Reading the interface of a minibinder for ribosomal protein bS16

Our starting design is a helical minibinder of 84 residues that lays its first and fourth helices against the bacterial small ribosomal subunit protein bS16.

The target sequence is: MIKLRLRRMGKKRQPHYRIVAAEARWPRDGRFIEVIGYYNPRTDPYTLEVNVERARWWLEHGAQPTDTVRALLVRAGVLPPRQQNEAKRETAETAQPEA

The starting binder sequence is: DEEELEEEAEELRDDIKSLLEDPILDKYKDEIQERFNDVLEKFGLEPDGTIEETLENFDYEAADEFFEHVMYFRVIANFEKEEQ

Computed backbone of the complex, before any changes:
């Protein structure tokens, strides 16, 4: 299973992250397939850069973002915001968050 | 291999500690404690002092899972700060 997740970079006590496509079973900071973005939580304001085309390509091909990356991708405009009741509606019907 | 995975686990633990040091997460302190307790239960771990002290007992999988919880709150906290 391919995930979109954060991969550490930077110095001890100053971690910042690449957003990567990688196999779920691989270590966080080991192998990865492709870099699709960058997130530095420590700058003010935080730094978020996303390769929108590559992120969308991976999502369309079944990659699963972690909750953290999903929030970043919503902020970057790659994914729509999750509505408060959408998870409940998905449980009650067919889990179609967008069409 | 085990040695490479333990090196990754140590880096994960260091990242978690670094994130927890930032007061921006103070408003999520209780939620972070709950997620920490969830990880302890899932992986059959016992507390050994503070979160930071107990964290030294986490292997890669436990540390990776807790990192995702803490990082999620950091991302949300950053969004809230910008929106103010």
């Amino acid at each position: 299973m391919i995930k979109l997740r954060l991969r550490r970079m930077g110095k001890k006590r100053q971690p910042h992250y690449r957003i990567v496509a990688a196999e779920a079973r691989w270590p966080r900071d080991g192998r990865f397939i492709e870099v699709i973005g960058y997130y530095n939580p420590r700058t003010d304001p935080y730094t978020l850069e996303v390769n929108v085309e590559r992120a969308r390509w991976w999502l369309e091909h079944g990659a699963q973002p972690t909750d953290t990356v999903r929030a970043l991708l919503v902020r970057a405009g790659v994914l729509p915001p999750r509505q408060q009741n959408e998870a409940k509606r998905e449980t009650a019907e067919t889990a179609q968050p967008e069409a | 291999d085990e040695e490479e995975l333990e090196e990754e686990a140590e880096e994960l633990r260091d990242d978690i500690k670094s994130l927890l040091e930032d007061p921006i997460l103070d408003k999520y302190k209780d939620e972070i404690q709950e997620r920490f307790n969830d990880v302890l239960e899932k992986f059959g771990l016992e507390p050994d002092g503070t979160i930071e002290e107990t964290l030294e007992n986490f292997d890669y999988e436990a540390a990776d899972e807790f990192f995702e919880h803490v990082m999620y709150f950091r991302v949300i906290a950053n969004f809230e700060k910008e929106e103010q």

Helix 4 supplies most of the interface. Its Met71 sits among the target's Leu6, Tyr17, Tyr39, Pro41 and Thr68, while its Val75 and Phe79 extend the nonpolar contact to the target's Leu72. On helix 1, the binder's Asp15 pairs with the target's Arg8 and Arg28.

Every structure and outcome here is computed, and none is measured. Each mutant is compared with the parent, meaning the best design so far.

Can you tell me whether S18Y, in helix 1, tends to improve or spoil binding?

Prediction: It tends to improve it. Ser18 hydrogen bonds to the target's Arg42 and the backbone of Arg13. Tyrosine keeps the backbone bond and rests against Arg13, Pro15 and Arg42. This broader contact probably outweighs the salt bridges lost elsewhere, and S18Y is carried forward.

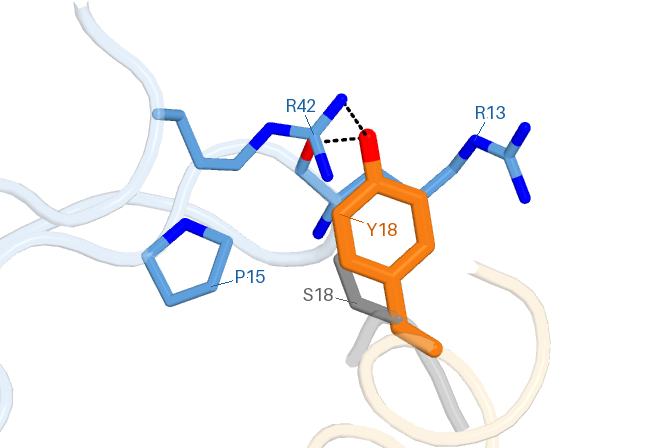
S18Y near the target's Arg13, Pro15 and Arg42, with the old side chain gray, the new one orange and target residues blue. Throughout, dashed lines are the polar contacts of just the one model drawn; a bond that most other predictions lack is treated as absent in the text.

After M71D, does the binder hold the target more or less avidly?

Prediction: Far less avidly, it seems. Of methionine's target neighbors, aspartate keeps only Thr68, giving up Leu6, Tyr17, Tyr39 and Pro41. A short, charged side chain presumably leaves this hydrophobic patch underfilled and is costly to withdraw from water.

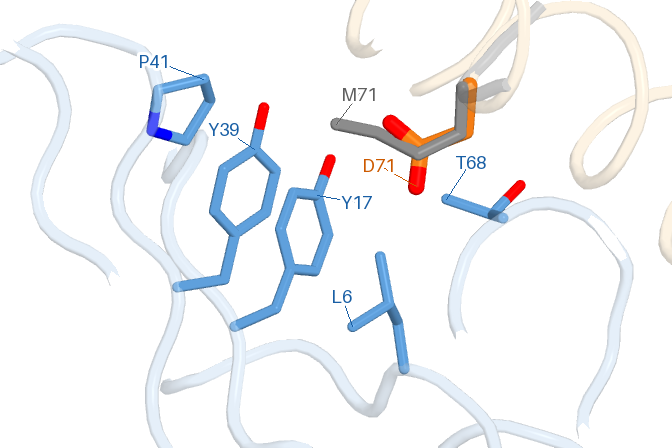
M71D with the target's Leu6, Tyr17, Tyr39, Pro41 and Thr68.

True or false: the N78R mutant binds less tightly than the parent.

Prediction: True, it binds less tightly. Asn78, in helix 4, hydrogen bonds to the target's Tyr39 and the backbone of Pro41. Arginine loses the Tyr39 bond but gains one to the Thr43 backbone and a salt bridge with Asp44. Such additions may not repay the cost of ordering a long, flexible side chain.

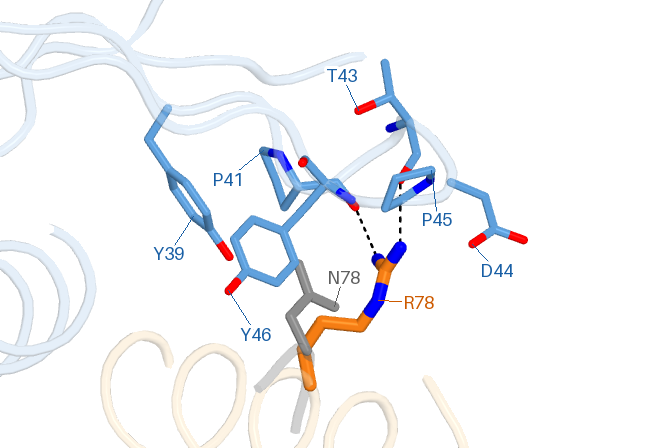
N78R with the target's Tyr39, Pro41, Thr43, Asp44 and Tyr46.

Would you say that E8R and F79Y together improve or spoil binding?

Prediction: They tend to spoil it. The binder's residue 8 trades contact with the target's Pro27 for a hydrogen bond to the Asp29 backbone. Phe79 touches the target's Tyr46, Ala71, Leu72 and Arg75, whereas tyrosine retains only Arg75. The hydroxyl may suit this nonpolar site poorly, though neither substitution is tested alone.

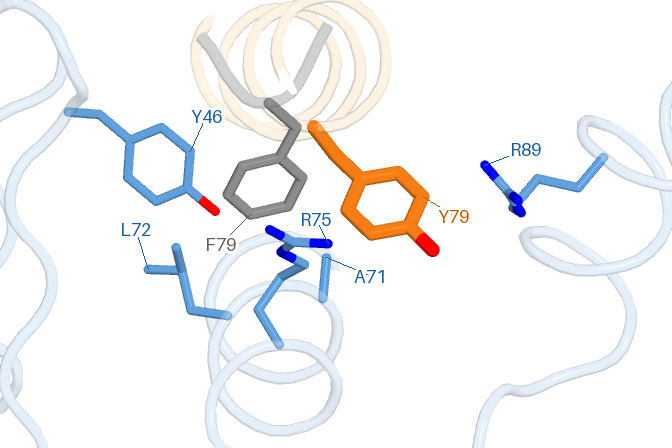
F79Y with the target's Tyr46, Ala71, Leu72 and Arg75.

After E68D, in helix 4, is binding more or less avid?

Prediction: Apparently neither; binding looks unchanged. The shorter acid loses the salt bridge to the target's Arg28 and sits near the negative Asp67, but still hydrogen bonds to Thr66 and Thr68. The binder's Asp15 now pairs with Arg28, which may compensate. The parent keeps Glu68.

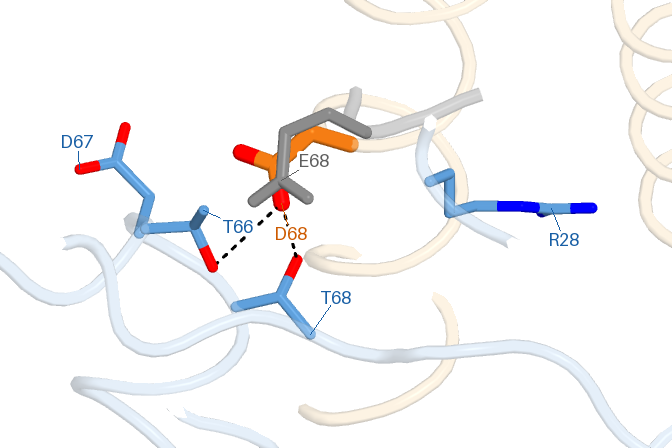
E68D with the target's Arg28, Thr66, Asp67 and Thr68.

True or false: R74V loosens the binder's hold on the target.

Prediction: False; binding is roughly equal. Valine still touches the target's Pro41 but cannot make arginine's hydrogen bond to its backbone, and the binder's Asn78 loses hydrogen bonds too. Removing a positive charge beside the target's Arg42 may offset these losses. Arg74 stays.

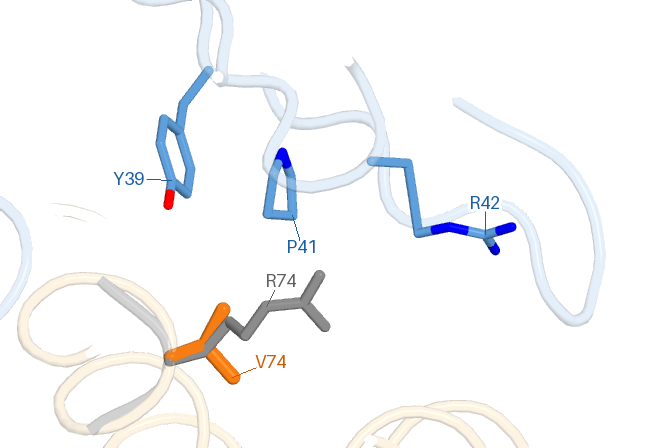
R74V with the target's Tyr39, Pro41 and Arg42.

Do you expect Y72R, in helix 4, to improve or spoil binding?

Prediction: It tends to spoil it. Both residues lie against the target's Asp67 and bond to Thr68 through their backbone, so the local contacts do not explain the result. Changes nearby may matter, since the binder's Glu68 loses its bond to the target's Thr68 backbone and Met71 loses contact with the target's Tyr39.

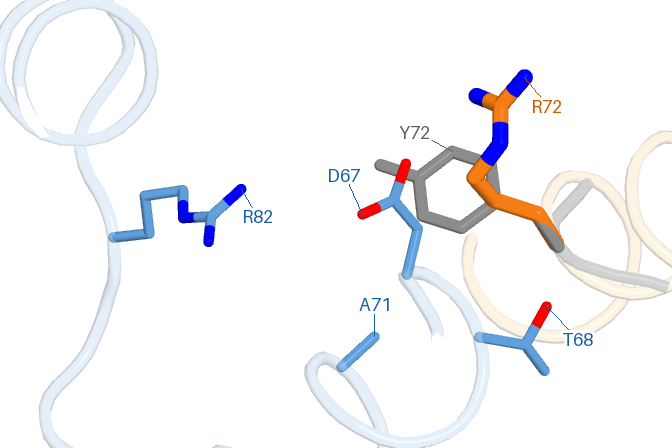
Y72R with the target's Asp67, Thr68 and Ala71.

With M71W, does the binder grip more or less avidly?

Prediction: Much less avidly, it seems. Tryptophan retains the target's Leu6, Tyr17, Tyr39 and Pro41, even adding a hydrogen bond to Tyr17, but loses Thr68. The binder's Arg74 and Asn78 also lose contacts with Pro41. The rigid ring probably disturbs the seating of helix 4, suggesting that shape matters here alongside hydrophobicity.

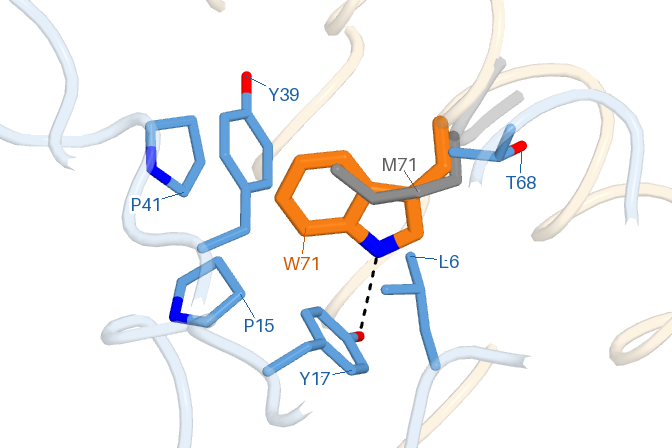
M71W with the target's Leu6, Tyr17, Tyr39, Pro41 and Thr68.

True or false: the mutant carrying D1G and I76M binds less tightly than the parent.

Prediction: False; it binds more tightly. Residue 1, at the binder's tip, makes no lasting target contact in either form, and residue 76, in helix 4, only grazes the target's Ala71 before and after. The contacts offer no explanation, and neither substitution can be credited alone. Both are carried forward.

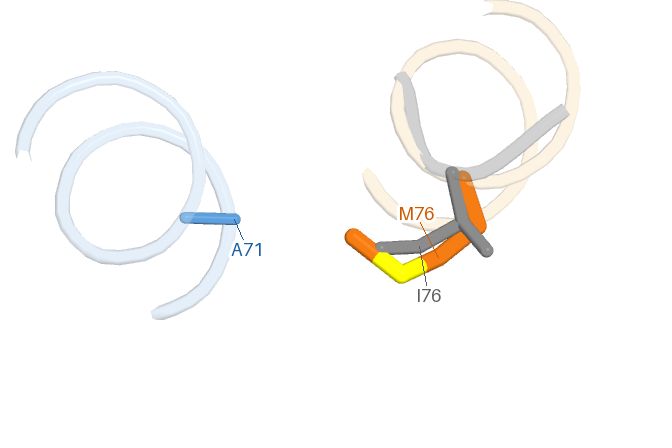
I76M beside the target's Ala71.

Could you tell me whether D15E, in helix 1, improves or spoils binding?

Prediction: It seems to do neither. Glutamate preserves the salt bridge with the target's Arg8, reaches Pro15 and hydrogen bonds to Tyr17. The charge pairing that both acids provide may be what counts. The parent keeps Asp15.

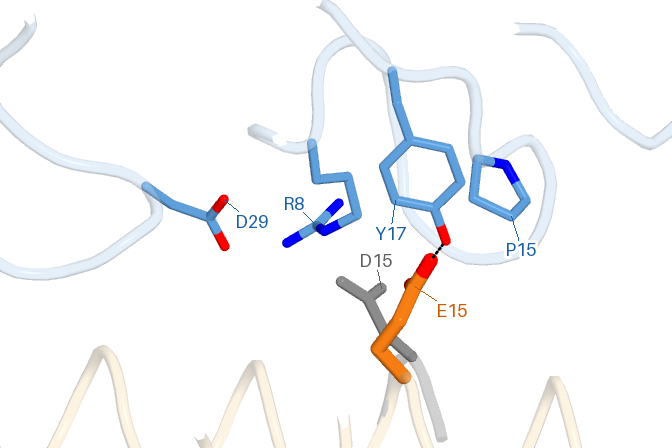
D15E with the target's Arg8, Pro15, Tyr17 and Asp29.

After L19F, is the target bound more or less avidly?

Prediction: More avidly, it seems. Leu19, in helix 1, scarcely reaches the target's Tyr17, while phenylalanine settles against Pro15, Tyr17 and Pro41. Aromatic rings pack well with proline and tyrosine, and this one probably covers surface that leucine leaves open. L19F joins the parent.

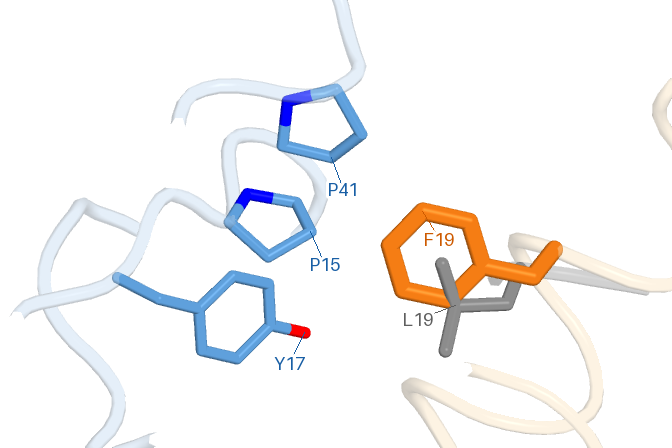
L19F with the target's Pro15, Tyr17 and Pro41.

True or false: combining Y18E with M71L weakens binding.

Prediction: True, the mutant binds less tightly. Glu18 forms a salt bridge with the target's Arg42 but gives up tyrosine's contacts with Arg13 and Pro15. Leu71 touches the target's Leu6 and Tyr17, as methionine does in this parent. That points toward position 18, although the pairing leaves the cause open.

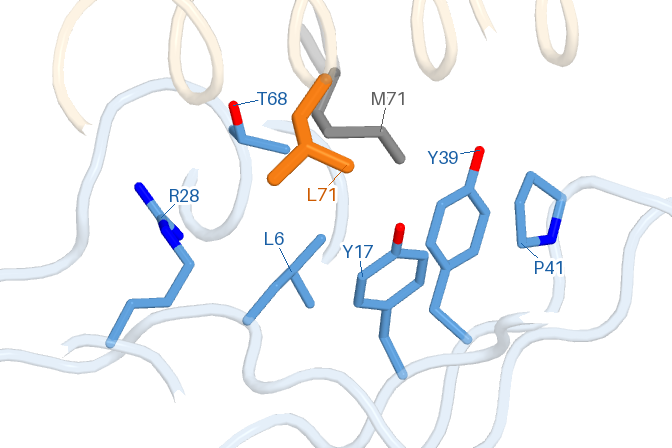
M71L with the target's Leu6, Tyr17, Tyr39 and Pro41.

Would you expect F73L, in helix 4, to improve or spoil binding?

Prediction: It seems to do neither. Neither side chain holds a steady contact with the target, which is probably why exchanging these hydrophobic residues matters little. Phe73 stays.

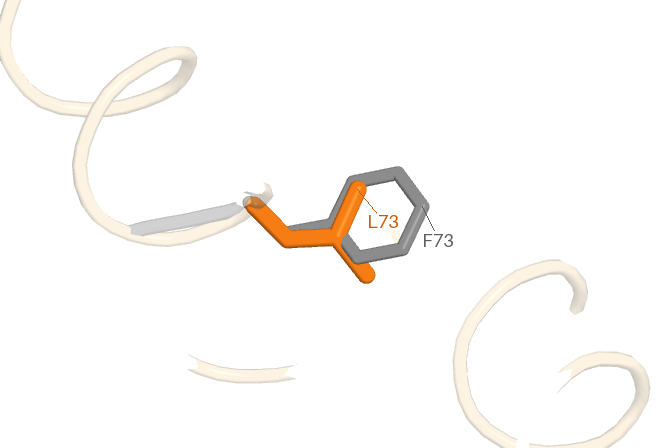
F73L, with no target residue close enough to be drawn.

After E11Q, in helix 1, does the binder attach more or less avidly?

Prediction: Apparently neither. Glutamine still leans on the target's Arg8, but loses both the salt bridge to it and the like-charge encounter with Asp29. The lost attraction and lost repulsion may cancel. The parent keeps Glu11.

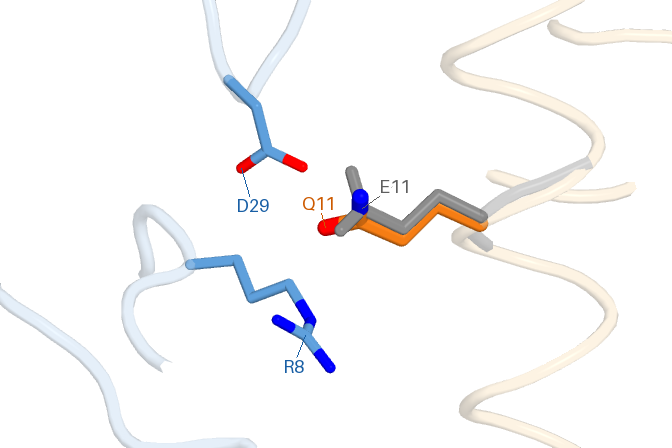
E11Q with the target's Arg8 and Asp29.

True or false: the Y18Q mutant binds less tightly than the parent.

Prediction: True, its hold is weaker. Glutamine touches the target's Arg13 but no longer Pro15 or Arg42, and the binder's Glu21 loses its salt bridge to Arg13. As with serine and glutamate, a polar side chain here seems unable to match the ring's broad contact.

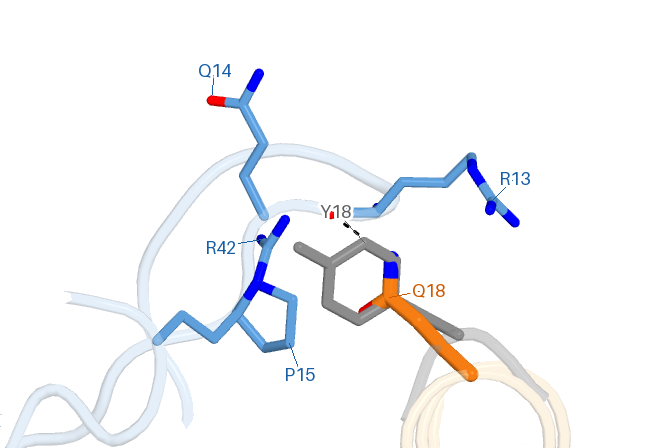
Y18Q with the target's Arg13, Pro15 and Arg42.

Can you say whether E8Q together with E68Y improves or spoils binding?

Prediction: The pair spoils it badly. The binder's residue 8 only skims the target either way. Tyr68 rests on the target's Arg28 and Thr66, but forfeits glutamate's salt bridge to Arg28 and its side-chain hydrogen bonds to Thr68. Losing this polar network is the likelier cause, though it is not isolated.

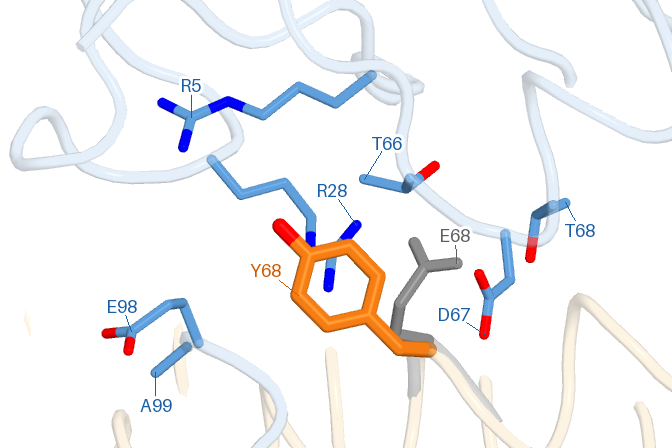
E68Y with the target's Arg28, Thr66, Asp67 and Thr68.

After E8K, is binding more or less avid?

Prediction: Apparently neither; it looks unchanged. Glu8 brushes the target's Pro27 and Asp29, while lysine lies against Pro27 without forming a salt bridge. This part of helix 1 seems too peripheral for charge reversal to matter much. Glu8 stays.

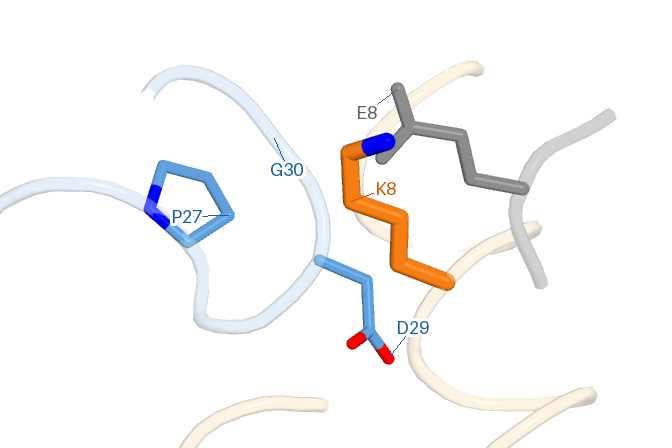
E8K with the target's Pro27, Asp29 and Gly30.

The best design overall carries D1G, S18Y, L19F and I76M. It is predicted to bind far better than the starting design, with a confidently modelled interface.

Its sequence is: GEEELEEEAEELRDDIKYFLEDPILDKYKDEIQERFNDVLEKFGLEPDGTIEETLENFDYEAADEFFEHVMYFRVMANFEKEEQ

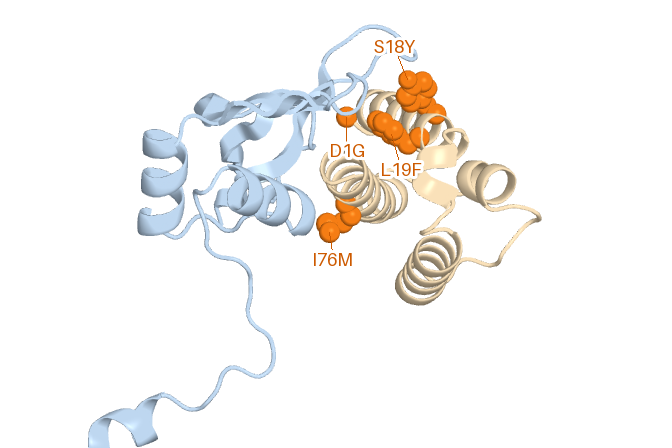
The final complex, with the target pale blue, the binder pale orange and the side chains that differ from the start as orange spheres.

So what does bS16 want from a binder? On helix 1, the predictions favor aromatic rings around the target's Pro15, with Tyr18 reaching Arg13 and Arg42, and Phe19 reaching Tyr17 and Pro41. Either acid serves at position 15, opposite the target's Arg8.

On helix 4, they favor a flexible hydrophobic Met71 against the target's Leu6 and Tyr17, with Val75 and Phe79 continuing the nonpolar face. Around these sit Tyr72, a compact hydrogen-bonding Asn78, and an acid at position 68 that bonds to the target's Thr68. Gly1 and Met76 are favored as a pair, for reasons unclear, while positions 8, 11, 73 and 74 each tolerate the single substitution tried.

The predictions argue against aspartate or tryptophan at 71, arginine at 72 or 78, and trading the ring at 18 for a polar side chain. Less certainly, they disfavor tyrosine at 68 or 79. Although this site is rich in arginine, well-fitted packing appears to offer more than an added salt bridge.